The target is an Hpt domain-containing protein from a Geminicoccaceae bacterium.

Target sequence: MTVDAALFDELRQRFLERIDADRLRFATLLAWPVNEPRRRSARMLAHRIAGGGGTLGLERISLVAAELERALGAGIDHRPALRDLHEAIELALAGEANREALATGGSGDPATVD

Starting minibinder sequence: SVLKYLKKLFEKLENGDFDNIQYQIEIFRDFAEILLKRVKNPKVKKKLREYLKLLNRALKRKEFDKQTFKEIFKKFLVFGDIFDKAIKEIQ

Here is the predicted structure of the unmutated complex.
């Protein structure tokens, strides 16, 4: 692994850990009944995640975060986009952990094991 | 490279693309912290810590306006060679 690739991987890992913690913030902000201040705060959070994901080449995270932002802004059902975002974060975190396990020869997440 | 990528990011922000400035600053903070952890040269470490103070201040105060960006970018230009030196050291 090149030094640049290792640095980029660590940047992505730190970002993923931050947005993984943001799942609790979405749960708090969007707990029923949702009001306009909470919806706006959740929309801004989704907006920042979409931008950060795009910056770090996490394309799926960026896409589904933008869908969540759009749903919150339009006042339509946001729950499918939120679920997709949580799943994208989990898969990205699992992919990083599994790549490390494969490098050491250990058992890893079967999604990336051949 | 990561440094080339960060320079392009600053160019976007300089051109007035401020929509995600908080997460952009967090990425610069993360990069400086990663380098600081691995670099041994005390002069390079000192400059990285100075840059980290600027970034952490912006994040803590939630000052994500055009003036804050100009200060961060001005410091990035001044510290530009320090990131190159840090990357070369850890290679």
């Amino acid at each position: 692994m090149t030094v640049d690739a290792a640095l980029f991987d660590e940047l992505r890992q730190r970002f993923l850990e931050r947005i993984d913690a943001d799942r609790l913030r979405f749960a708090t902000l969007l707990a029923w009944p949702v009001n306009e201040p909470r919806r706006r705060s959740a929309r801004m959070l989704a907006h920042r995640i979409a931008g950060g994901g795009g910056t770090l080449g996490l394309e799926r995270i960026s896409l589904v975060a933008a869908e969540l932002e759009r749903a919150l802004g339009a006042g339509i059902d946001h729950r499918p986009a939120l679920r997709d975002l949580h799943e994208a974060i989990e898969l990205a975190l699992a992919g990083e952990a599994n790549r490390e396990a494969l490098a050491t020869g250990g058992s890893g997440d079967p999604a990336t094991v051949d | 490279s990561v440094l080339k990528y960060l320079k392009k990011l600053f160019e976007k922000l300089e051109n007035g693309d401020f929509d995600n400035i908080q997460y952009q600053i967090e990425i610069f903070r993360d990069f400086a912290e990663i380098l600081l952890k691995r670099v041994k040269n005390p002069k390079v470490k000192k400059k990285l810590r100075e840059y980290l103070k600027l970034l952490n201040r912006a994040l803590k105060r939630k000052e994500f306006d055009k003036q804050t960006f100009k200060e961060i970018f001005k410091k990035f230009l001044v510290f530009g060679d320090i990131f190159d030196k840090a990357i070369k050291e850890i290679q």

Nothing here is measured in a lab: structures and outcomes alike are computed predictions.

## Variant 1: Y5L+Q22K+D30R

Mutations go into the template, the best design so far, initially the starting binder. Its Tyr5 contacts target Phe8 and hydrogen-bonds to the Thr55 and Leu56 backbone. Gln22 hydrogen-bonds to target Arg48, and Asp30 forms salt bridges with target Arg14 and Arg18.

As long as these mutations are included, the binder is predicted to fall far short of the template. No reliable pose emerges. Arginine facing two arginines plausibly causes repulsion, though its effect is not isolated.

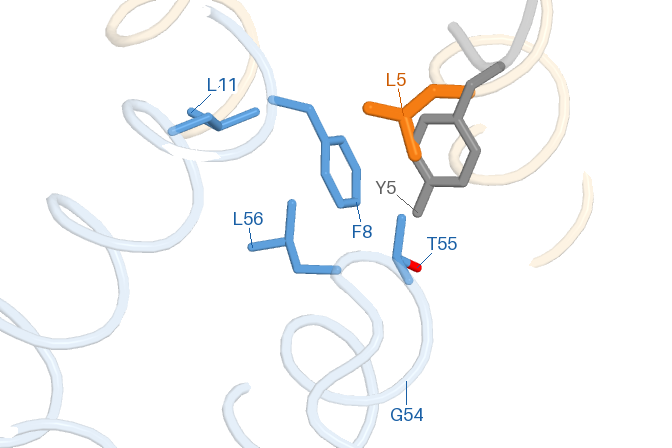
Y5L near target Phe8, Thr55 and Leu56, with the old side chain gray, the new one orange and target residues blue. Dashes in these pictures mark polar contacts in a single prediction; some don't hold up in repeat predictions, and the text doesn't count them.

## Variant 2: V2M+E26Q

Val2 rests against target Asp4 and Phe8, while Glu26 pairs with target Arg18. Relative to the template, V2M+E26Q makes a poorer predicted binder. Its placement is uncertain, but neutral glutamine cannot keep the salt bridge, a likely cost.

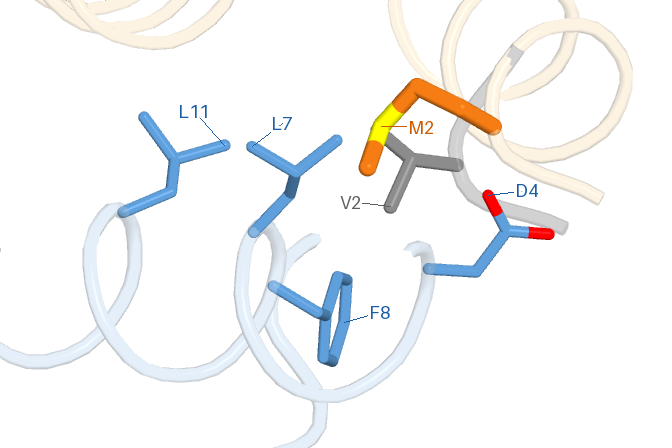
V2M near target Asp4, Leu7 and Phe8.

## Variant 3: V2M+Y5L+Y23M

Val2 and Tyr5, on helix 1, both touch target Phe8. Tyr23, on helix 2, contacts target Phe15 and Arg48 and hydrogen-bonds to target Asp22. Carrying all three mutations, the binder improves in predicted binding and becomes the template.

Met2 meets target Leu7 and Phe8 and makes a backbone hydrogen bond to Asp4. Leu5 lies against target Phe8, Leu11 and Leu56, and Met23 keeps tyrosine's packing without its hydrogen bond. Aliphatic side chains may fit this largely nonpolar surface better.

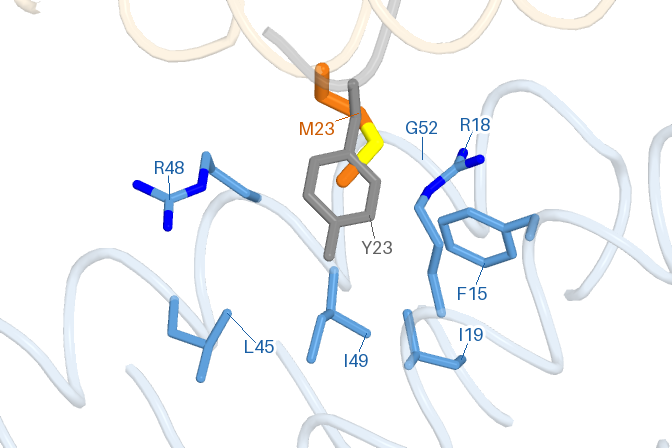
Y23M near target Phe15, Arg48 and Gly52.

## Variant 4: N20L+E26Q

Asn20 grazes target His47, Arg48 and Gly51, and Glu26 still pairs with target Arg18. Benchmarked against the template, this variant ranks lower for predicted binding. It has no dependable pose. E26Q is shared with variant 2, pointing toward the missing charge.

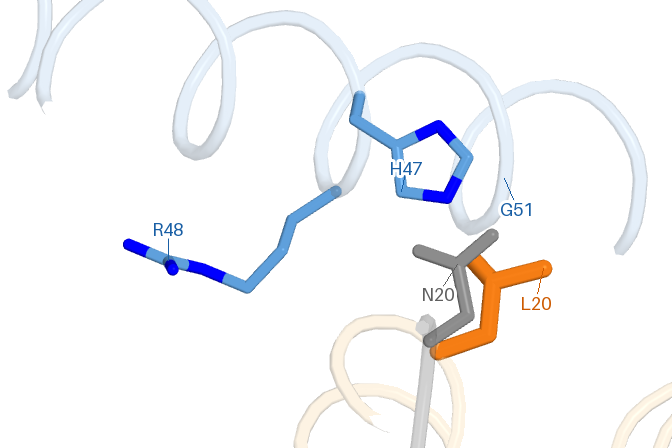
N20L near target His47, Arg48 and Gly51.

## Variant 5: F18E+N20L+I90L

Phe18 has no consistent target contact, Asn20 skims the surface around target Gly51, and Ile90, on helix 4, touches target Val3. If mutated this way, the binder is expected to bind more strongly, so it becomes the template.

Leu20 and Met23 now cover target Gly51, while Met23 leaves target Phe15 and Arg48 and Leu90 only brushes Val3. Glycine leaves room for nonpolar neighbors, which may explain the gain, although no single mutation can be credited.

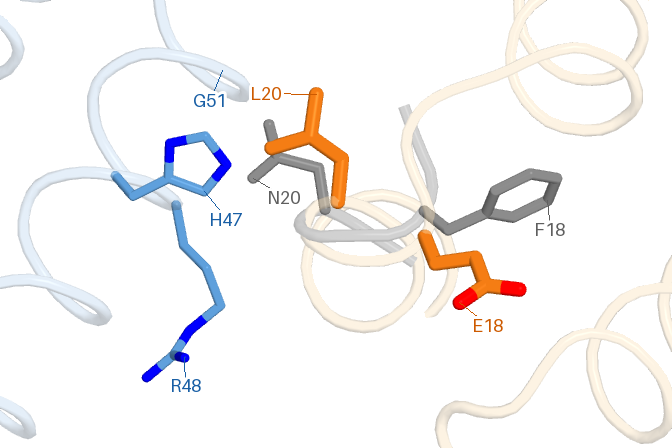
N20L and F18E with target His47, Arg48 and Gly51.

## Variant 6: I27R

Ile27, on helix 2, sits against target Leu11 and Leu56. As long as I27R is included, the binder is predicted to trail the template badly.

Arg27 retains both contacts and hydrogen-bonds to target Thr55, but Met2 loses target Leu11 and Met23 loses target Gly51. Burying a charge among leucines probably costs more than a hydrogen bond repays.

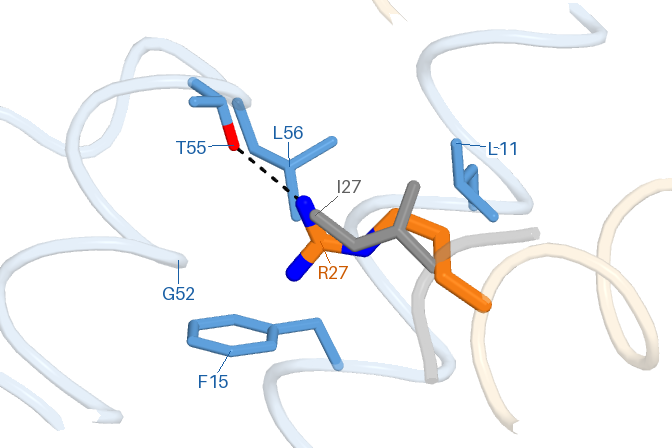
I27R near target Leu11, Thr55 and Leu56.

## Variant 7: I27F+E33L+L90Y

Ile27 contacts the same target leucines, Glu33 pairs with target Arg14, and Leu90 brushes target Val3. Relative to the template, these mutations make a far poorer predicted binder. No trustworthy pose results; aromatic crowding and a lost salt bridge are both possible causes.

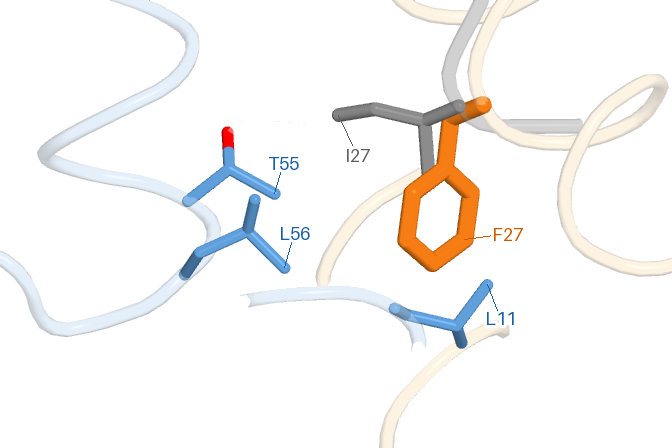
I27F near target Leu11, Thr55 and Leu56.

## Variant 8: I34K+R38N+Q91V

Ile34 nestles against target Glu10, Leu11 and Arg14. Arg38 touches target Leu7 and pairs with Glu10, and the terminal Gln91 meets target Val3. Carrying these mutations, the binder is severely impaired in predicted binding. It cannot be placed confidently, perhaps because a hydrophobic anchor and a salt bridge disappear together.

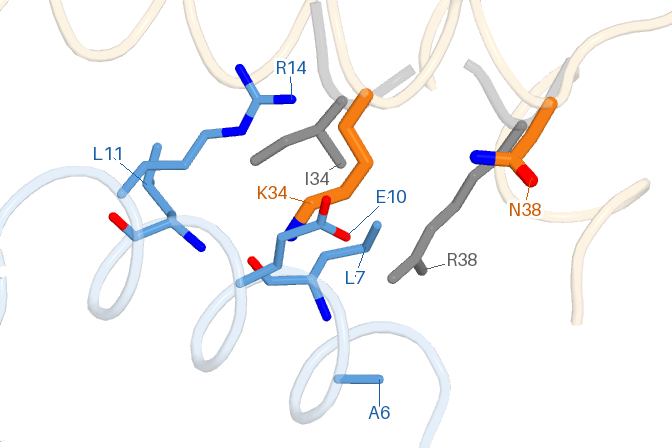
I34K and R38N, overlaid on the template's pose, near target Leu7, Glu10, Leu11 and Arg14.

## Variant 9: L5N+Q22E+D30H

Leu5 contacts target Phe8, Gln22 grazes target Arg48, and Asp30 lies against target Arg14 while pairing with Arg18. Benchmarked against the template, this variant ranks far lower for predicted binding. The pose is unreliable, but asparagine probably suits Phe8 poorly, and histidine lacks the negative charge that complements arginine.

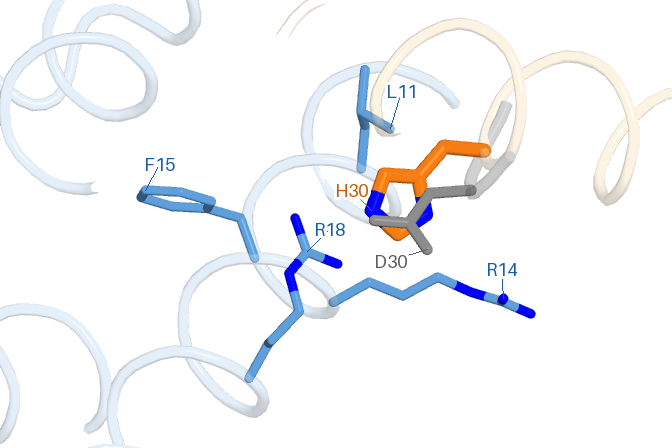
D30H, overlaid on the template's pose, near target Arg14 and Arg18.

## Variant 10: E26Y

Glu26 forms a salt bridge with target Arg18. If given E26Y, the binder is expected to bind less strongly.

Tyr26 leans on that arginine without pairing charges, and Met23 loses target Gly52. Together with both E26Q variants, this suggests that the negative charge itself matters.

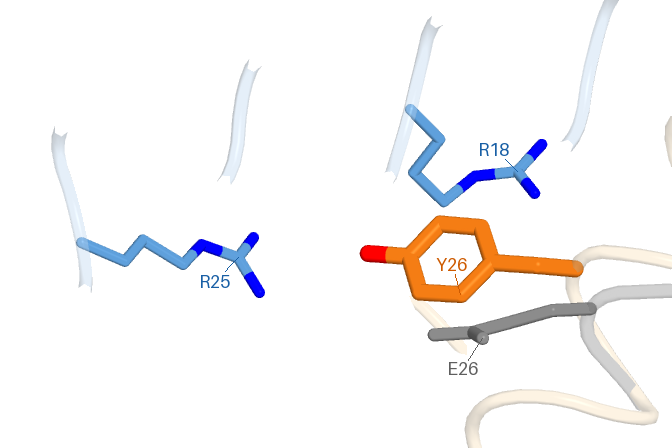
E26Y near target Arg18 and Arg25.

## Variant 11: I27L+F31L

Ile27 contacts target Leu11 and Leu56, while Phe31, a helical turn away, just reaches Leu11. With both mutations included, the binder is predicted to outbind the template, and replaces it.

Leu27 contacts target Leu11, Leu31 grazes it, and Met2 loses it. These contacts do not explain the improvement.

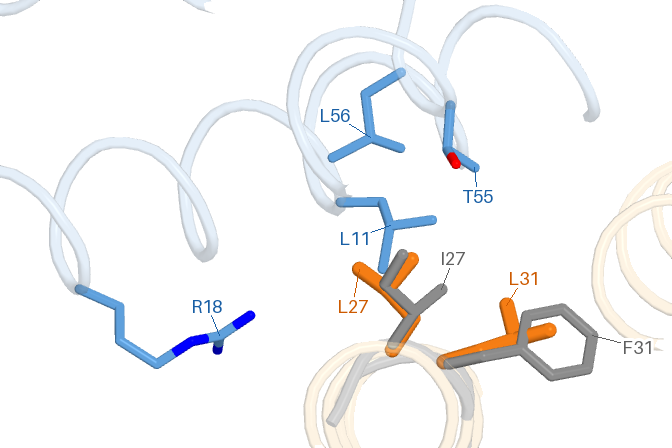
I27L and F31L near target Leu11, Thr55 and Leu56.

## Variant 12: E33W+K37M+L90E

Glu33 pairs with target Arg14, Lys37 puts a positive charge near that arginine, and Leu90 rests on target Val3. Relative to the template, this combination makes a much poorer predicted binder.

Trp33 hardly reaches target Arg14, Met37 and Glu90 make no lasting contact, and Leu35 loses target Leu7. Any relief from repulsion seems outweighed by the lost salt bridge and packing.

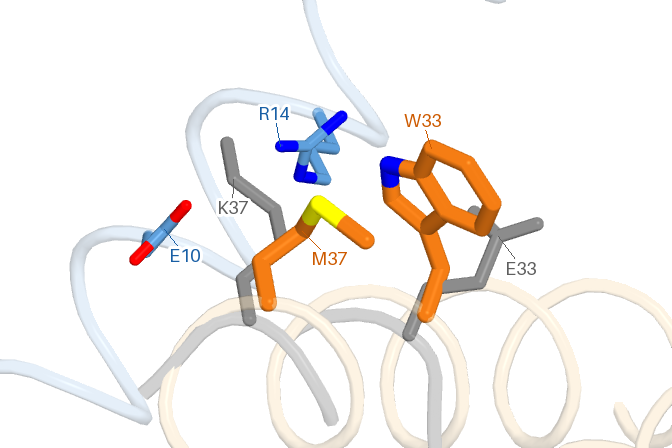
E33W and K37M near target Glu10 and Arg14.

## Variant 13: S1Y+D17S+Q22Y

Ser1 brushes target Asp4, the loop residue Asp17 hydrogen-bonds to target His47, and Gln22 lies against target Arg48. Carrying these mutations, the binder is greatly impaired in predicted binding.

Tyr1 gains contacts with target Asp4 and Ala5, and Tyr22 stays on target Arg48, but Ser17 releases His47. That hydrogen bond may matter more than the added contacts at the terminus.

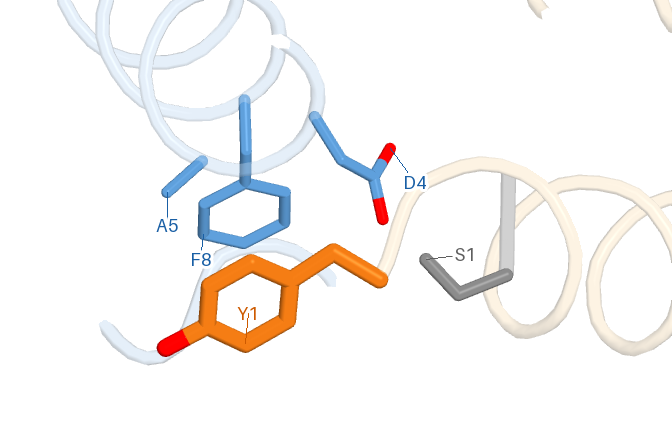
S1Y near target Asp4, Ala5 and Phe8.

## Variant 14: D19G

Asp19, early in helix 2, touches target Met44. If given D19G, the binder is expected to bind more strongly, and it becomes the template.

Gly19 only skims target His47 and Arg48. The benefit may come from removing a carboxylate from beside a nonpolar methionine, where it sheds water without gaining a partner.

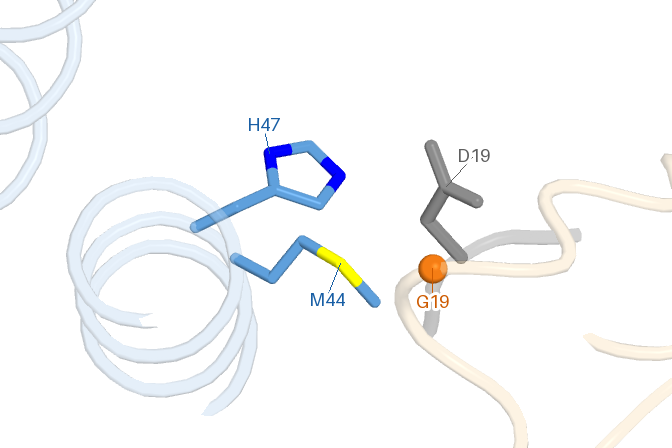
D19G near target Met44 and His47.

## Variant 15: K12M+R29A

Lys12, on helix 1, has no stable target contact, while Arg29 sits near the like-charged target Arg18. Benchmarked against the template, this variant ranks about equally for predicted binding and is not kept.

Met12 grazes target Thr55, and Ala29 has no steady partner. Elsewhere, Lys37 gains a salt bridge with target Glu10, among other new contacts, to no net benefit. The repulsion at position 29 may be minor.

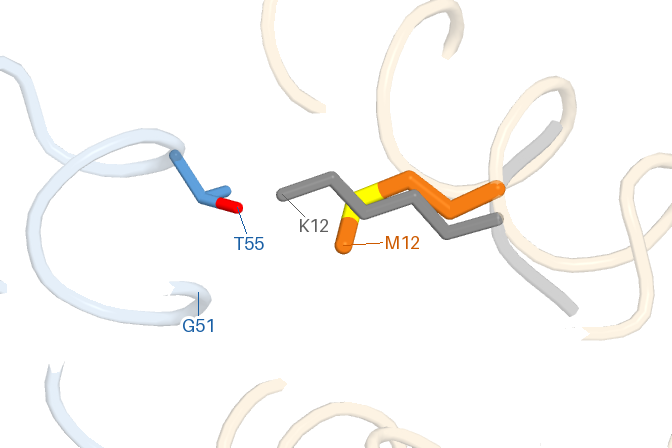
K12M near target Gly51 and Thr55.

## Variant 16: Q22E+L27F

Gln22 contacts target Arg48, and Leu27 now rests on target Thr55. As long as this pair is included, the binder is predicted to underperform the template.

Glu22 forms a salt bridge with target Arg48 and Phe27 spreads over target Gly52, Thr55 and Leu56, but Met23 loses target Gly51. The ring may crowd its neighbor, although neither mutation is tested alone.

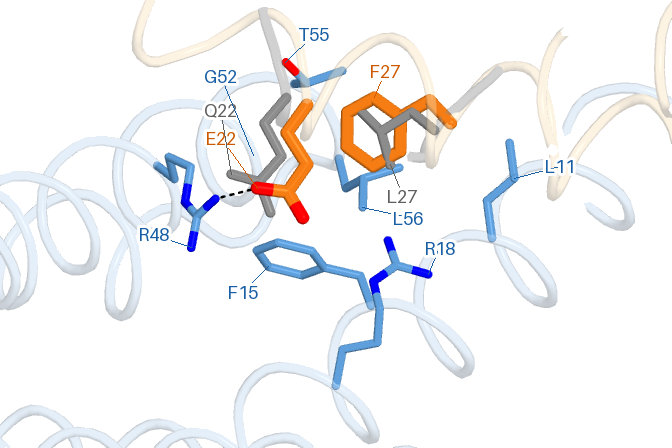
L27F and Q22E near target Arg48, Gly52, Thr55 and Leu56.

## Variant 17: K8F

Lys8, on helix 1, makes no sustained target contact. Relative to the template, K8F makes a roughly equivalent predicted binder and is not kept. The new ring also finds no partner, probably lying too far from the target, though Leu20 regains target Gly51.

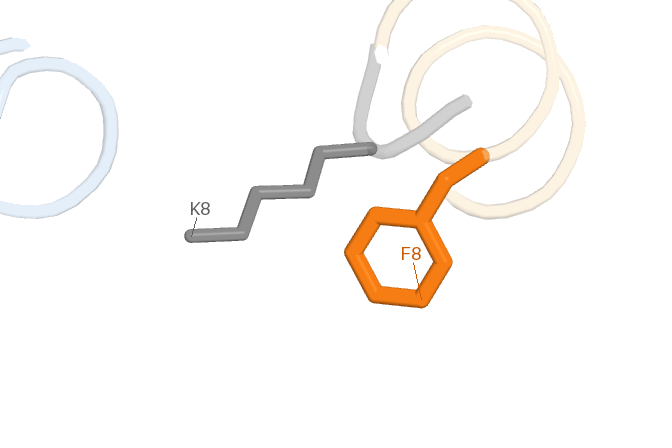
K8F, with the template overlaid on the variant's pose and no target residue close enough to draw.

## What the predictions favor

The best design is variant 14, which carries V2M+Y5L+F18E+D19G+N20L+Y23M+I27L+F31L+I90L. It has a confidently modelled interface and is predicted to bind far better than the start.

Final sequence: SMLKLLKKLFEKLENGDEGLIQMQIELFRDLAEILLKRVKNPKVKKKLREYLKLLNRALKRKEFDKQTFKEIFKKFLVFGDIFDKAIKELQ

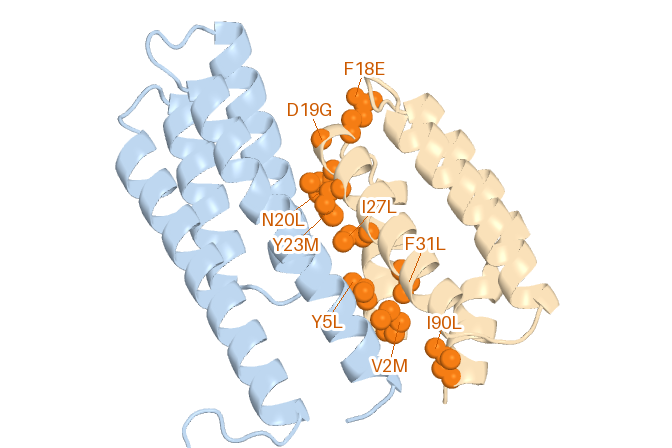
The final complex, with the target pale blue, the binder pale orange and mutated side chains as orange spheres.

The predictions favor an acidic stripe along binder helix 2, with Glu26, Asp30 and Glu33 facing target Arg14 and Arg18. Every variant that removes one of these acids ranks lower, although only position 26 is tested alone. Arg38 pairing with target Glu10 and Asp17 bonding to target His47 also appear worth keeping.

Elsewhere they favor medium-sized nonpolar side chains: Met2 and Leu5 at target Phe8, Leu20 at target His47, Met23 over target Gly51 and Gly52, Leu9 and Leu27 at target Thr55, and Ile34 at target Leu11. Glycine is preferred to aspartate at binder position 19, while the mutations tried at 8, 12 and 29 make little difference.

They argue against disrupting the acidic stripe, placing arginine or probably an aromatic ring at binder position 27, and, more tentatively, making positions 5 or 34 polar.